Student: The target is a bacterial addiction module antidote protein. What is its binding site like?

Tutor: It is mostly helical, with aromatic and aliphatic side chains flanked by acidic ones. All structures and outcomes here are computed predictions, with no measured affinities behind them.

Student: The target sequence is: MKHMTDYESDLHEWLKSPKNAAAYLNAVLEEGDKSAMLLALREVAQANGGMAAIAERSHVKRESLYQMLSKRGNPELTSLFNVLHGMGLTITIQPMQKVEA

The starting binder, a nanobody numbered sequentially along its chain, is: EVQLVESGGGLVQPGGSLRLSCAASGFDFEVYALYWVRQAPGKGLEWVSEINPFSGRTKYPQSVRGRFTISRDNAKNTLYLQMNSLRPEDTAVYYCAKDLHAGRSSGGDDGLIVRGQGTLVTVSS

How do they meet?

Tutor: In the binder's CDR1 loop, Val31 rests against target Trp14 and Ala23. CDR2 gathers around target Tyr7 and Asp10, while CDR3 reaches target Tyr7, Tyr24, Glu31 and Glu43. Each round mutates the best binder so far, the parent.

Student: Could p.Phe54Val + p.Ser105Thr give the binder a tighter hold?

Tutor: No, a far looser predicted hold. In the parent, Phe54 nestles against target Tyr7, Asp10, Leu11 and Trp14, and binder Ser105 also meets that tyrosine. The variant cannot be placed reliably. Valine probably cannot cover the ring's patch, though neither mutation is tested alone.

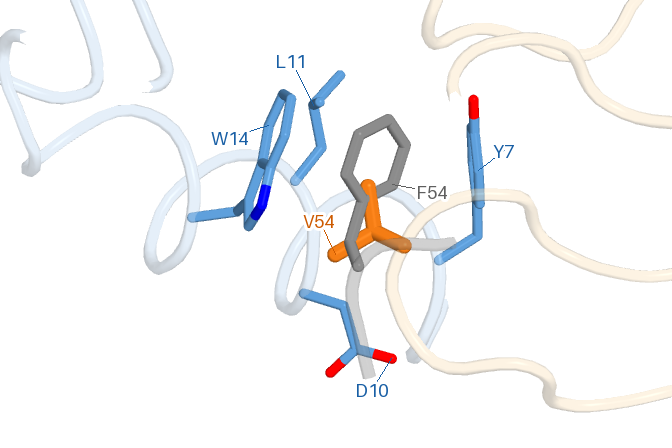
Binder p.Phe54Val beside target Tyr7, Asp10, Leu11 and Trp14, with the old side chain gray, the new orange and target residues blue. Each close-up shows one of several predicted models, with close polar atoms joined by dashes; a bond that most other predictions lack is treated as absent in the text.

Student: Does p.Ser55Gly + p.Arg57Tyr + p.Arg104Ser hurt or help?

Tutor: It hurts predicted binding greatly. The parent's Ser55 and Arg57 engage target Asp10, while its Arg104 hydrogen-bonds to target Tyr7 and Tyr24 and forms a salt bridge with Glu43. No dependable pose emerges, perhaps because these acids lose their partners.

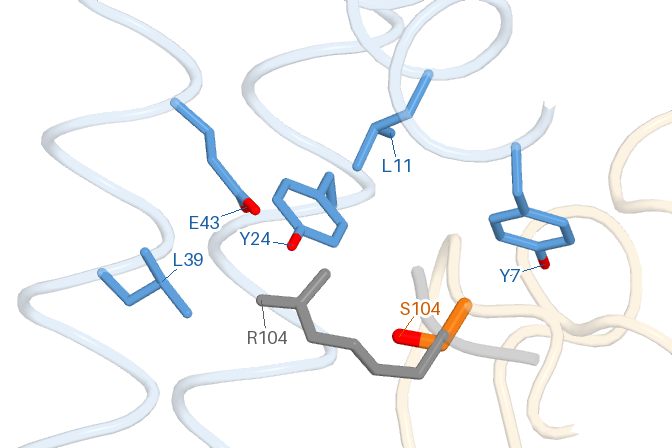
Binder p.Arg104Ser, overlaid on the parent's pose, near target Tyr7, Tyr24 and Glu43.

Student: Does p.His101Arg + p.Leu112Ser hurt binding?

Tutor: No, it is predicted to help, and this becomes the parent. Binder His101 hydrogen-bonds to target Glu31; the longer, positive arginine forms salt bridges with both Glu31 and Asp33. That likely explains the gain, since binder position 112 makes no steady contact either way, but the mutations are not separated. Target Tyr7 also gains a hydrogen bond from binder Glu50 and loses a backbone one with binder Arg104.

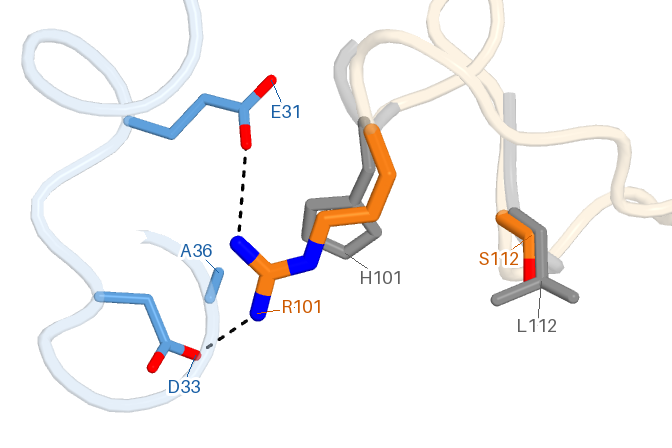
Binder p.His101Arg + p.Leu112Ser with target Glu31, Asp33 and Ala36.

Student: Comment on whether p.Phe29Leu + p.Ser55Thr + p.Leu100Arg favours or disfavours binding.

Tutor: It favours modelled binding and is carried forward. Binder Thr55 still leans on target Asp10 but lacks serine's hydrogen bond. Binder position 29 has no lasting contact, and 100 still only grazes target Glu31. Extra positive charge may suit this acidic neighbourhood, but the contacts don't explain the gain.

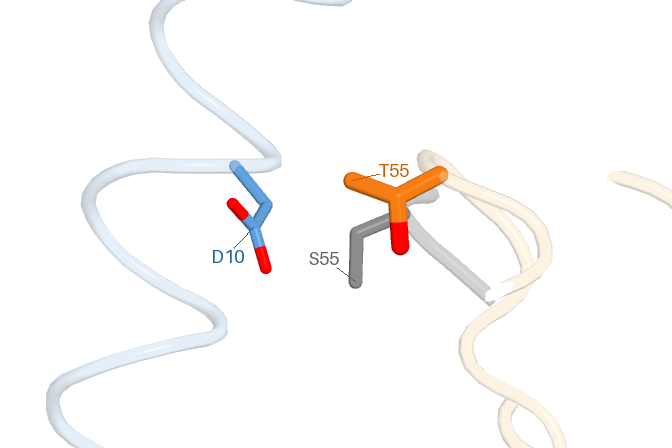
Binder p.Ser55Thr beside target Asp10.

Student: Does p.Thr55Glu + p.Ala102Lys make a better binder?

Tutor: No, a far worse one in prediction. The parent's Thr55 touches target Asp10, and its Ala102 fits against target Tyr24 with a backbone hydrogen bond to Glu31. The variant's placement is uncertain; glutamate may repel the aspartate, and lysine may crowd alanine's space.

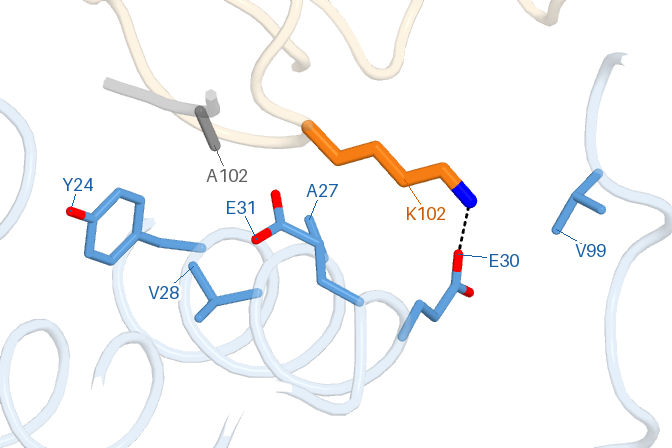
Binder p.Ala102Lys among target Tyr24, Ala27, Val28 and Glu31.

Student: Could p.Asp99His + p.Gly107Ser + p.Asp110Phe tighten the hold?

Tutor: Yes, the computed hold is tighter, making this the parent. None of these new CDR3 residues contacts the target steadily, and the old Gly107 merely brushes target His3. Elsewhere, binder Glu30 now settles against target Trp14. Shedding aspartates may ease repulsion from an acidic target, though the direct contacts leave the cause open.

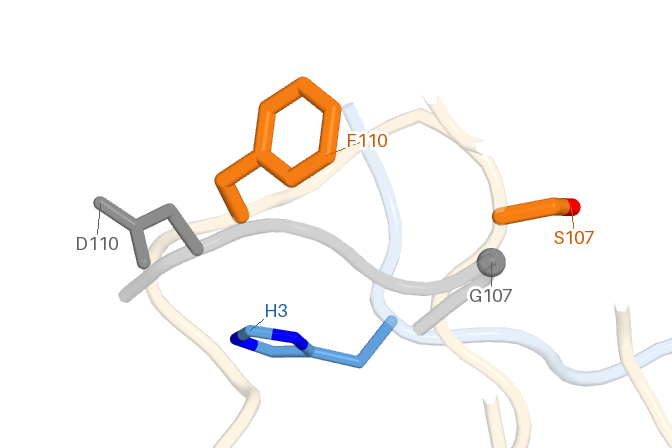
Binder p.Gly107Ser + p.Asp110Phe with target His3.

Student: Say whether p.Glu50Leu + p.Phe54Tyr hurts or helps.

Tutor: It hurts predicted binding. Leucine cannot keep binder Glu50's hydrogen bond to target Tyr7, whereas binder Tyr54 retains phenylalanine's partners. Binder Val31 gains target Ala27, but binder Glu30 loses target Trp14. Either the missing bond or the added hydroxyl could be responsible.

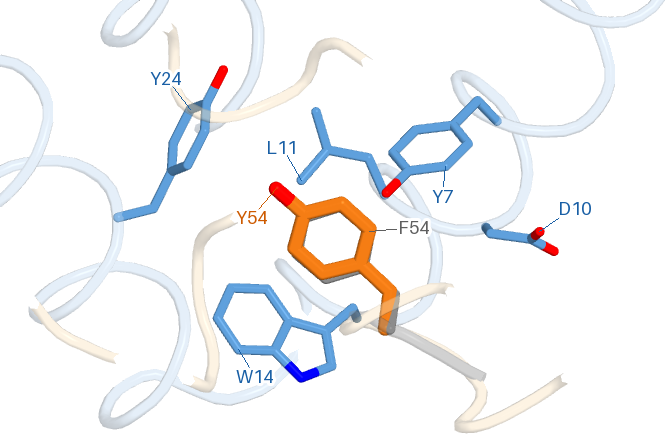
Binder p.Phe54Tyr among target Tyr7, Asp10, Leu11 and Trp14.

Student: Does p.Val31Ile + p.Pro53Val + p.Arg104Ile hurt binding?

Tutor: Yes, severely, in the model. The parent's Val31 meets target Trp14 and Ala23, its Pro53 meets target Tyr7, and its Arg104 pairs with target Glu43. The new contacts cannot be trusted. Losing proline's rigidity could unsettle CDR2, compounding the lost charge.

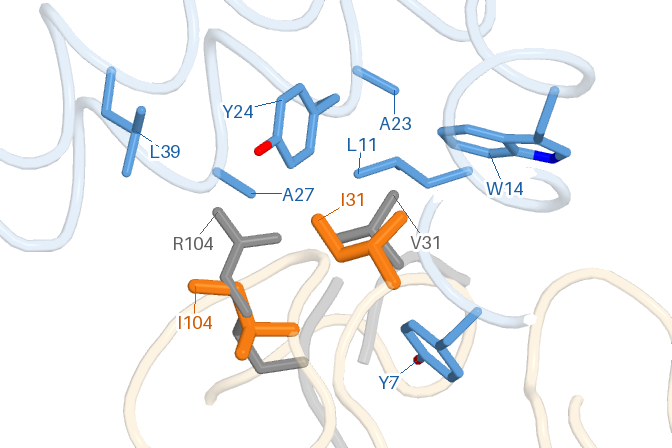
Binder p.Val31Ile + p.Arg104Ile with target Tyr7, Trp14, Ala23 and Leu39.

Student: Does p.Tyr32Arg + p.Arg101Asn + p.Arg104Lys favour or disfavour binding?

Tutor: It strongly disfavours predicted binding, leaving no convincing pose. The parent's Tyr32 lies against target Ala27 and Glu31, hydrogen-bonding to the latter, and its Arg101 and Arg104 pair with target acids. Losing the ring and the charge at 101 plausibly matters most, since lysine stays positive.

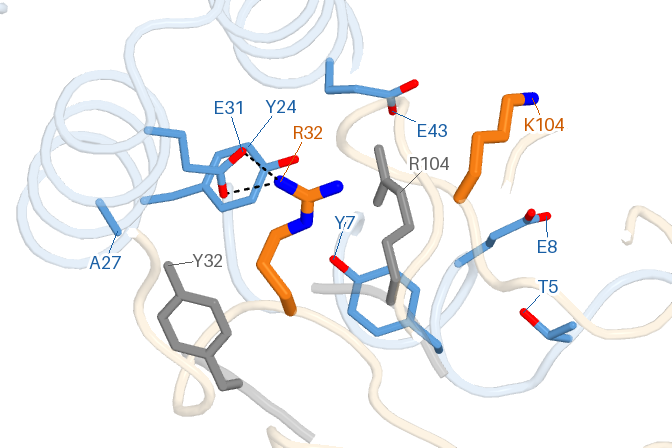
Binder p.Tyr32Arg + p.Arg104Lys with target Tyr7, Ala27, Glu31 and Glu43.

Student: Does p.Asn52Asp + p.Arg101His make a better binder?

Tutor: No, a much worse one is expected. Binder Asn52 hydrogen-bonds to target Asp10; aspartate keeps the packing against target Tyr7 but puts like charges together. Binder His101 offers only a hydrogen bond to target Glu31 in place of arginine's salt bridges. Both mutations appear to spoil the charge match.

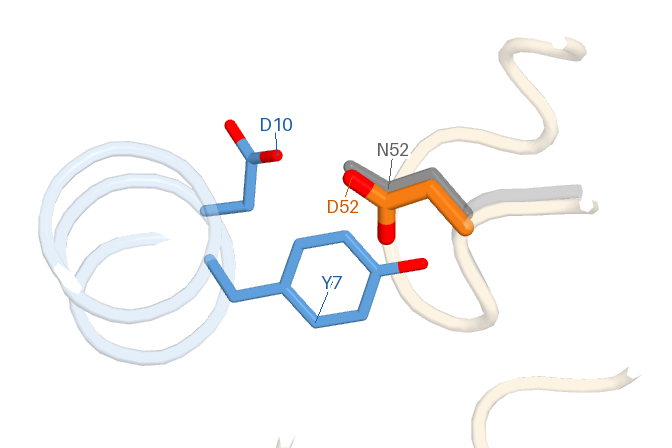
Binder p.Asn52Asp beside target Tyr7 and Asp10.

Student: Could p.Tyr32Phe + p.Glu50Asp + p.Arg101Thr give a tighter hold?

Tutor: No, the modelled hold is far looser, with no reliable placement. The binder loses Tyr32's hydroxyl near target Glu31, shortens the side chain reaching target Tyr7, and gives up the charge facing target Glu31 and Asp33. These polar losses probably add up.

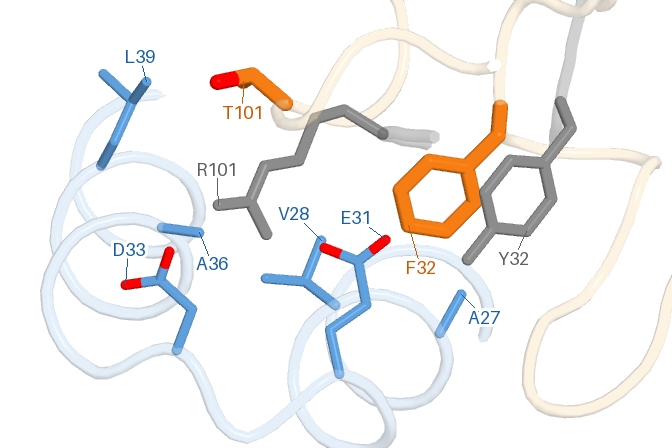
Binder p.Tyr32Phe + p.Arg101Thr with target Ala27, Glu31 and Asp33.

Student: Does p.Val31Ile + p.Ala33Gly hurt or help?

Tutor: It hurts computed binding. Binder Ile31 keeps target Trp14 but trades Ala23 for Ala27. Without alanine's methyl, binder position 33 scarcely reaches target Tyr7, and binder Glu30 also leaves target Trp14. CDR1 seems sensitive to small changes in size.

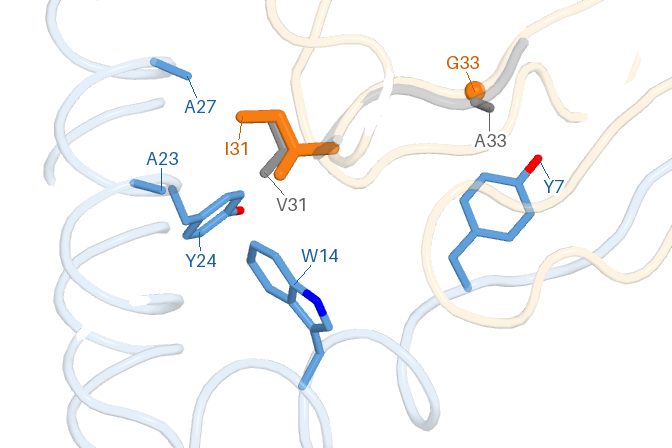
Binder p.Val31Ile + p.Ala33Gly with target Tyr7, Trp14, Ala23 and Ala27.

Student: Does p.Pro53Met + p.Gly103Val hurt binding?

Tutor: Yes, predicted binding falls sharply. The parent's Pro53 rests on target Tyr7, and its Gly103 skims target Tyr7, Leu11 and Tyr24. The variant's pose is unresolved, but replacing proline and glycine may distort the loops, and valine may lack room.

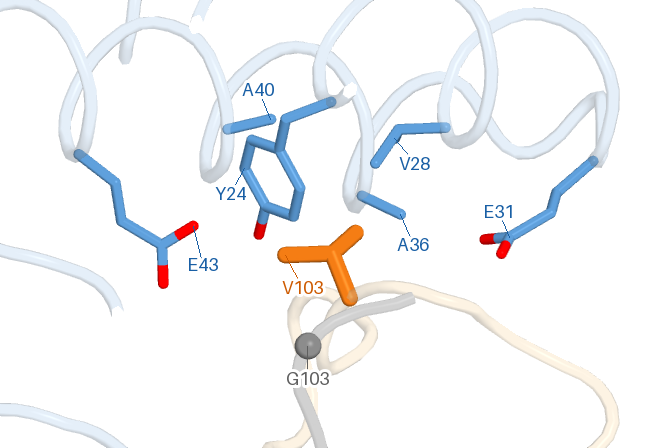
Binder p.Gly103Val, overlaid on the parent's pose, near target Tyr24, Val28 and Ala36.

Student: Comment on whether p.Tyr32His + p.Arg101Asn favours or disfavours binding.

Tutor: It heavily disfavours binding in the model. Binder His32 hardly reaches target Ala27 and Glu31, where tyrosine sits snugly. Binder Asn101 hydrogen-bonds to target Glu31 but cannot form salt bridges. Both reach and charge seem to matter here.

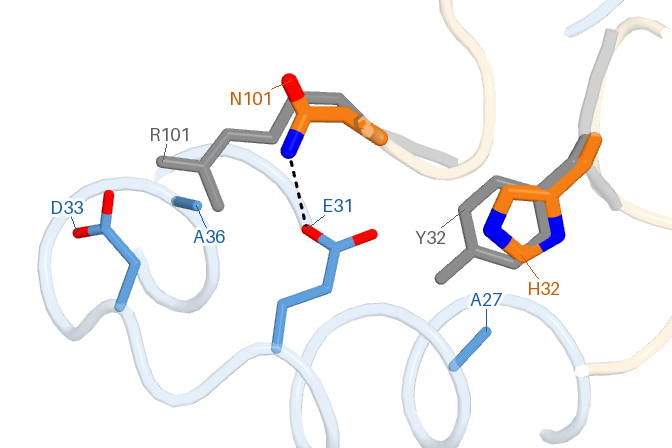
Binder p.Tyr32His + p.Arg101Asn with target Ala27, Glu31 and Asp33.

Student: Does p.Asn52Phe + p.Arg57Tyr + p.Ser106Gly make a better binder?

Tutor: No, it is predicted to be far worse, with no credible pose. Binder Arg57 and Ser106 lack steady contacts in this parent, so suspicion falls on replacing Asn52, whose amide suits target Asp10, with a bulky nonpolar ring.

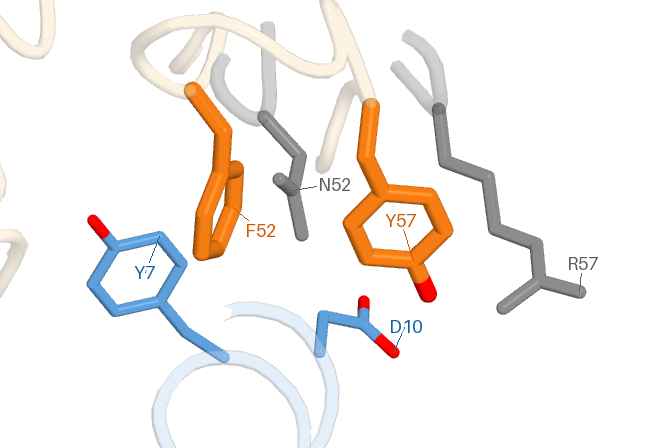
Binder p.Asn52Phe + p.Arg57Tyr beside target Tyr7 and Asp10.

Student: Could p.Asn52Pro + p.Phe54Leu + p.Arg101Ser tighten the hold?

Tutor: No, a far looser hold is expected, and the pose is uncertain. The binder loses its amide at target Asp10, its ring against target Tyr7 and Trp14, and its arginine at target Glu31 and Asp33. Any of these could contribute.

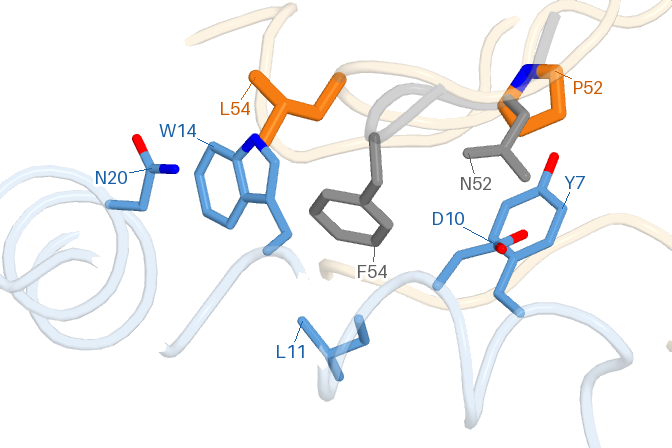
Binder p.Asn52Pro + p.Phe54Leu, overlaid on the parent's pose, near target Tyr7, Asp10 and Trp14.

Student: Say whether p.Ile51Leu + p.Arg104Lys hurts or helps.

Tutor: Neither: predicted binding is about the same, and the parent stays. Binder position 51 grazes target Tyr7 either way. Binder Lys104 only brushes target Tyr7, Leu39 and Glu43, losing arginine's salt bridge. That bridge thus seems dispensable, at least while a positive charge remains.

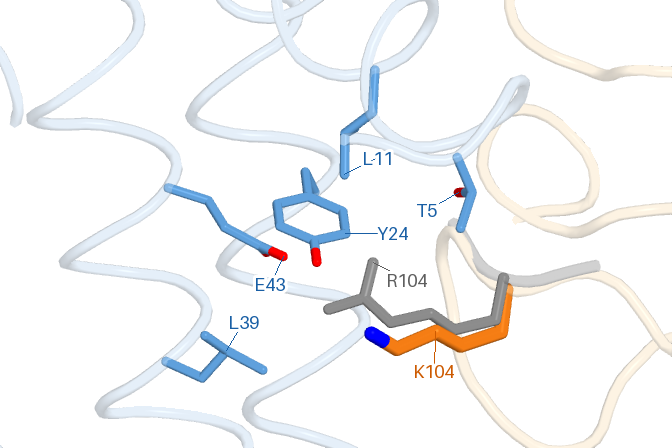
Binder p.Arg104Lys near target Tyr24, Leu39 and Glu43.

Student: Does p.Asp28Thr + p.Asn52Phe + p.Arg100Ser hurt binding?

Tutor: Yes, modelled binding suffers badly. Binder Phe52 merely skims target Asp6, Tyr7 and Asp10, losing asparagine's packing and hydrogen bond, while binder positions 28 and 100 stay peripheral. Binder Ala33 and Glu50 lose target Tyr7, and binder Val31 loses target Ala23, suggesting that the ring displaces its neighbours. New contacts from binder Thr55 to target Asp10 and binder Arg104 to target Tyr7 do not compensate.

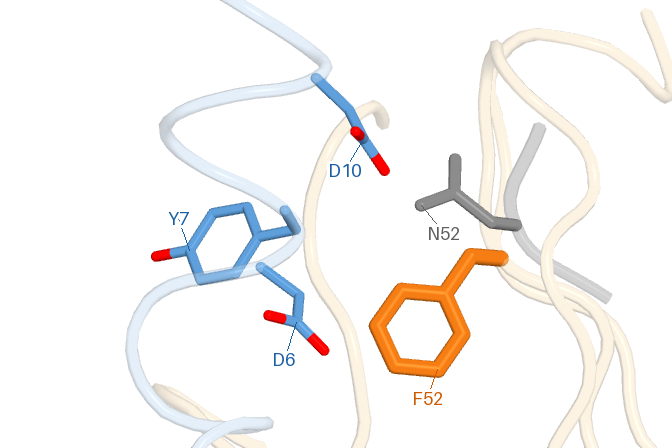
Binder p.Asn52Phe beside target Asp6, Tyr7 and Asp10.

Student: Which design is best overall?

Tutor: The one carrying p.Phe29Leu + p.Ser55Thr + p.Asp99His + p.Leu100Arg + p.His101Arg + p.Gly107Ser + p.Asp110Phe + p.Leu112Ser, predicted to bind far better than the start: EVQLVESGGGLVQPGGSLRLSCAASGFDLEVYALYWVRQAPGKGLEWVSEINPFTGRTKYPQSVRGRFTISRDNAKNTLYLQMNSLRPEDTAVYYCAKHRRAGRSSSGDFGSIVRGQGTLVTVSS

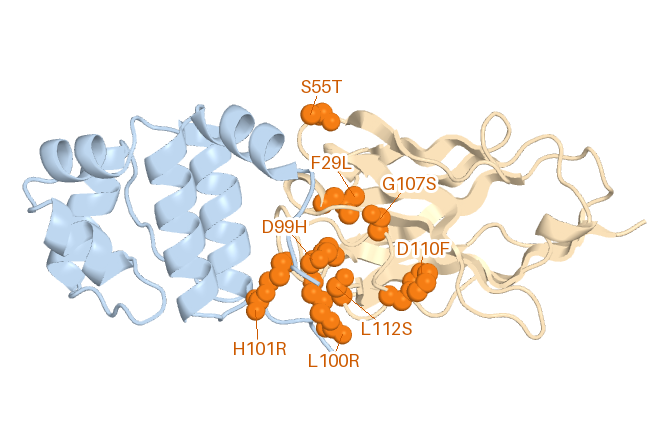
The final complex, target pale blue and binder pale orange, with side chains that differ from the start as orange spheres.

Student: What does this target want from a binder?

Tutor: The predictions favour a close fit around target Tyr7 and Trp14, using the binder's aromatic Phe54, compact Val31, Ala33 and Pro53, and hydrogen-bonding Glu50. They also favour partners for the acids: neutral binder Asn52 at target Asp10, binder Tyr32 at target Glu31, long, positive binder Arg101 spanning target Glu31 and Asp33, and arginine or lysine at binder 104 near target Glu43. A less negative CDR3 may help too.

They argue against acids facing target Asp10, bulk at binder 52, 102 or 103, and shorter residues at binder 101. Because the mutations come in groups, each single-position preference remains an inference.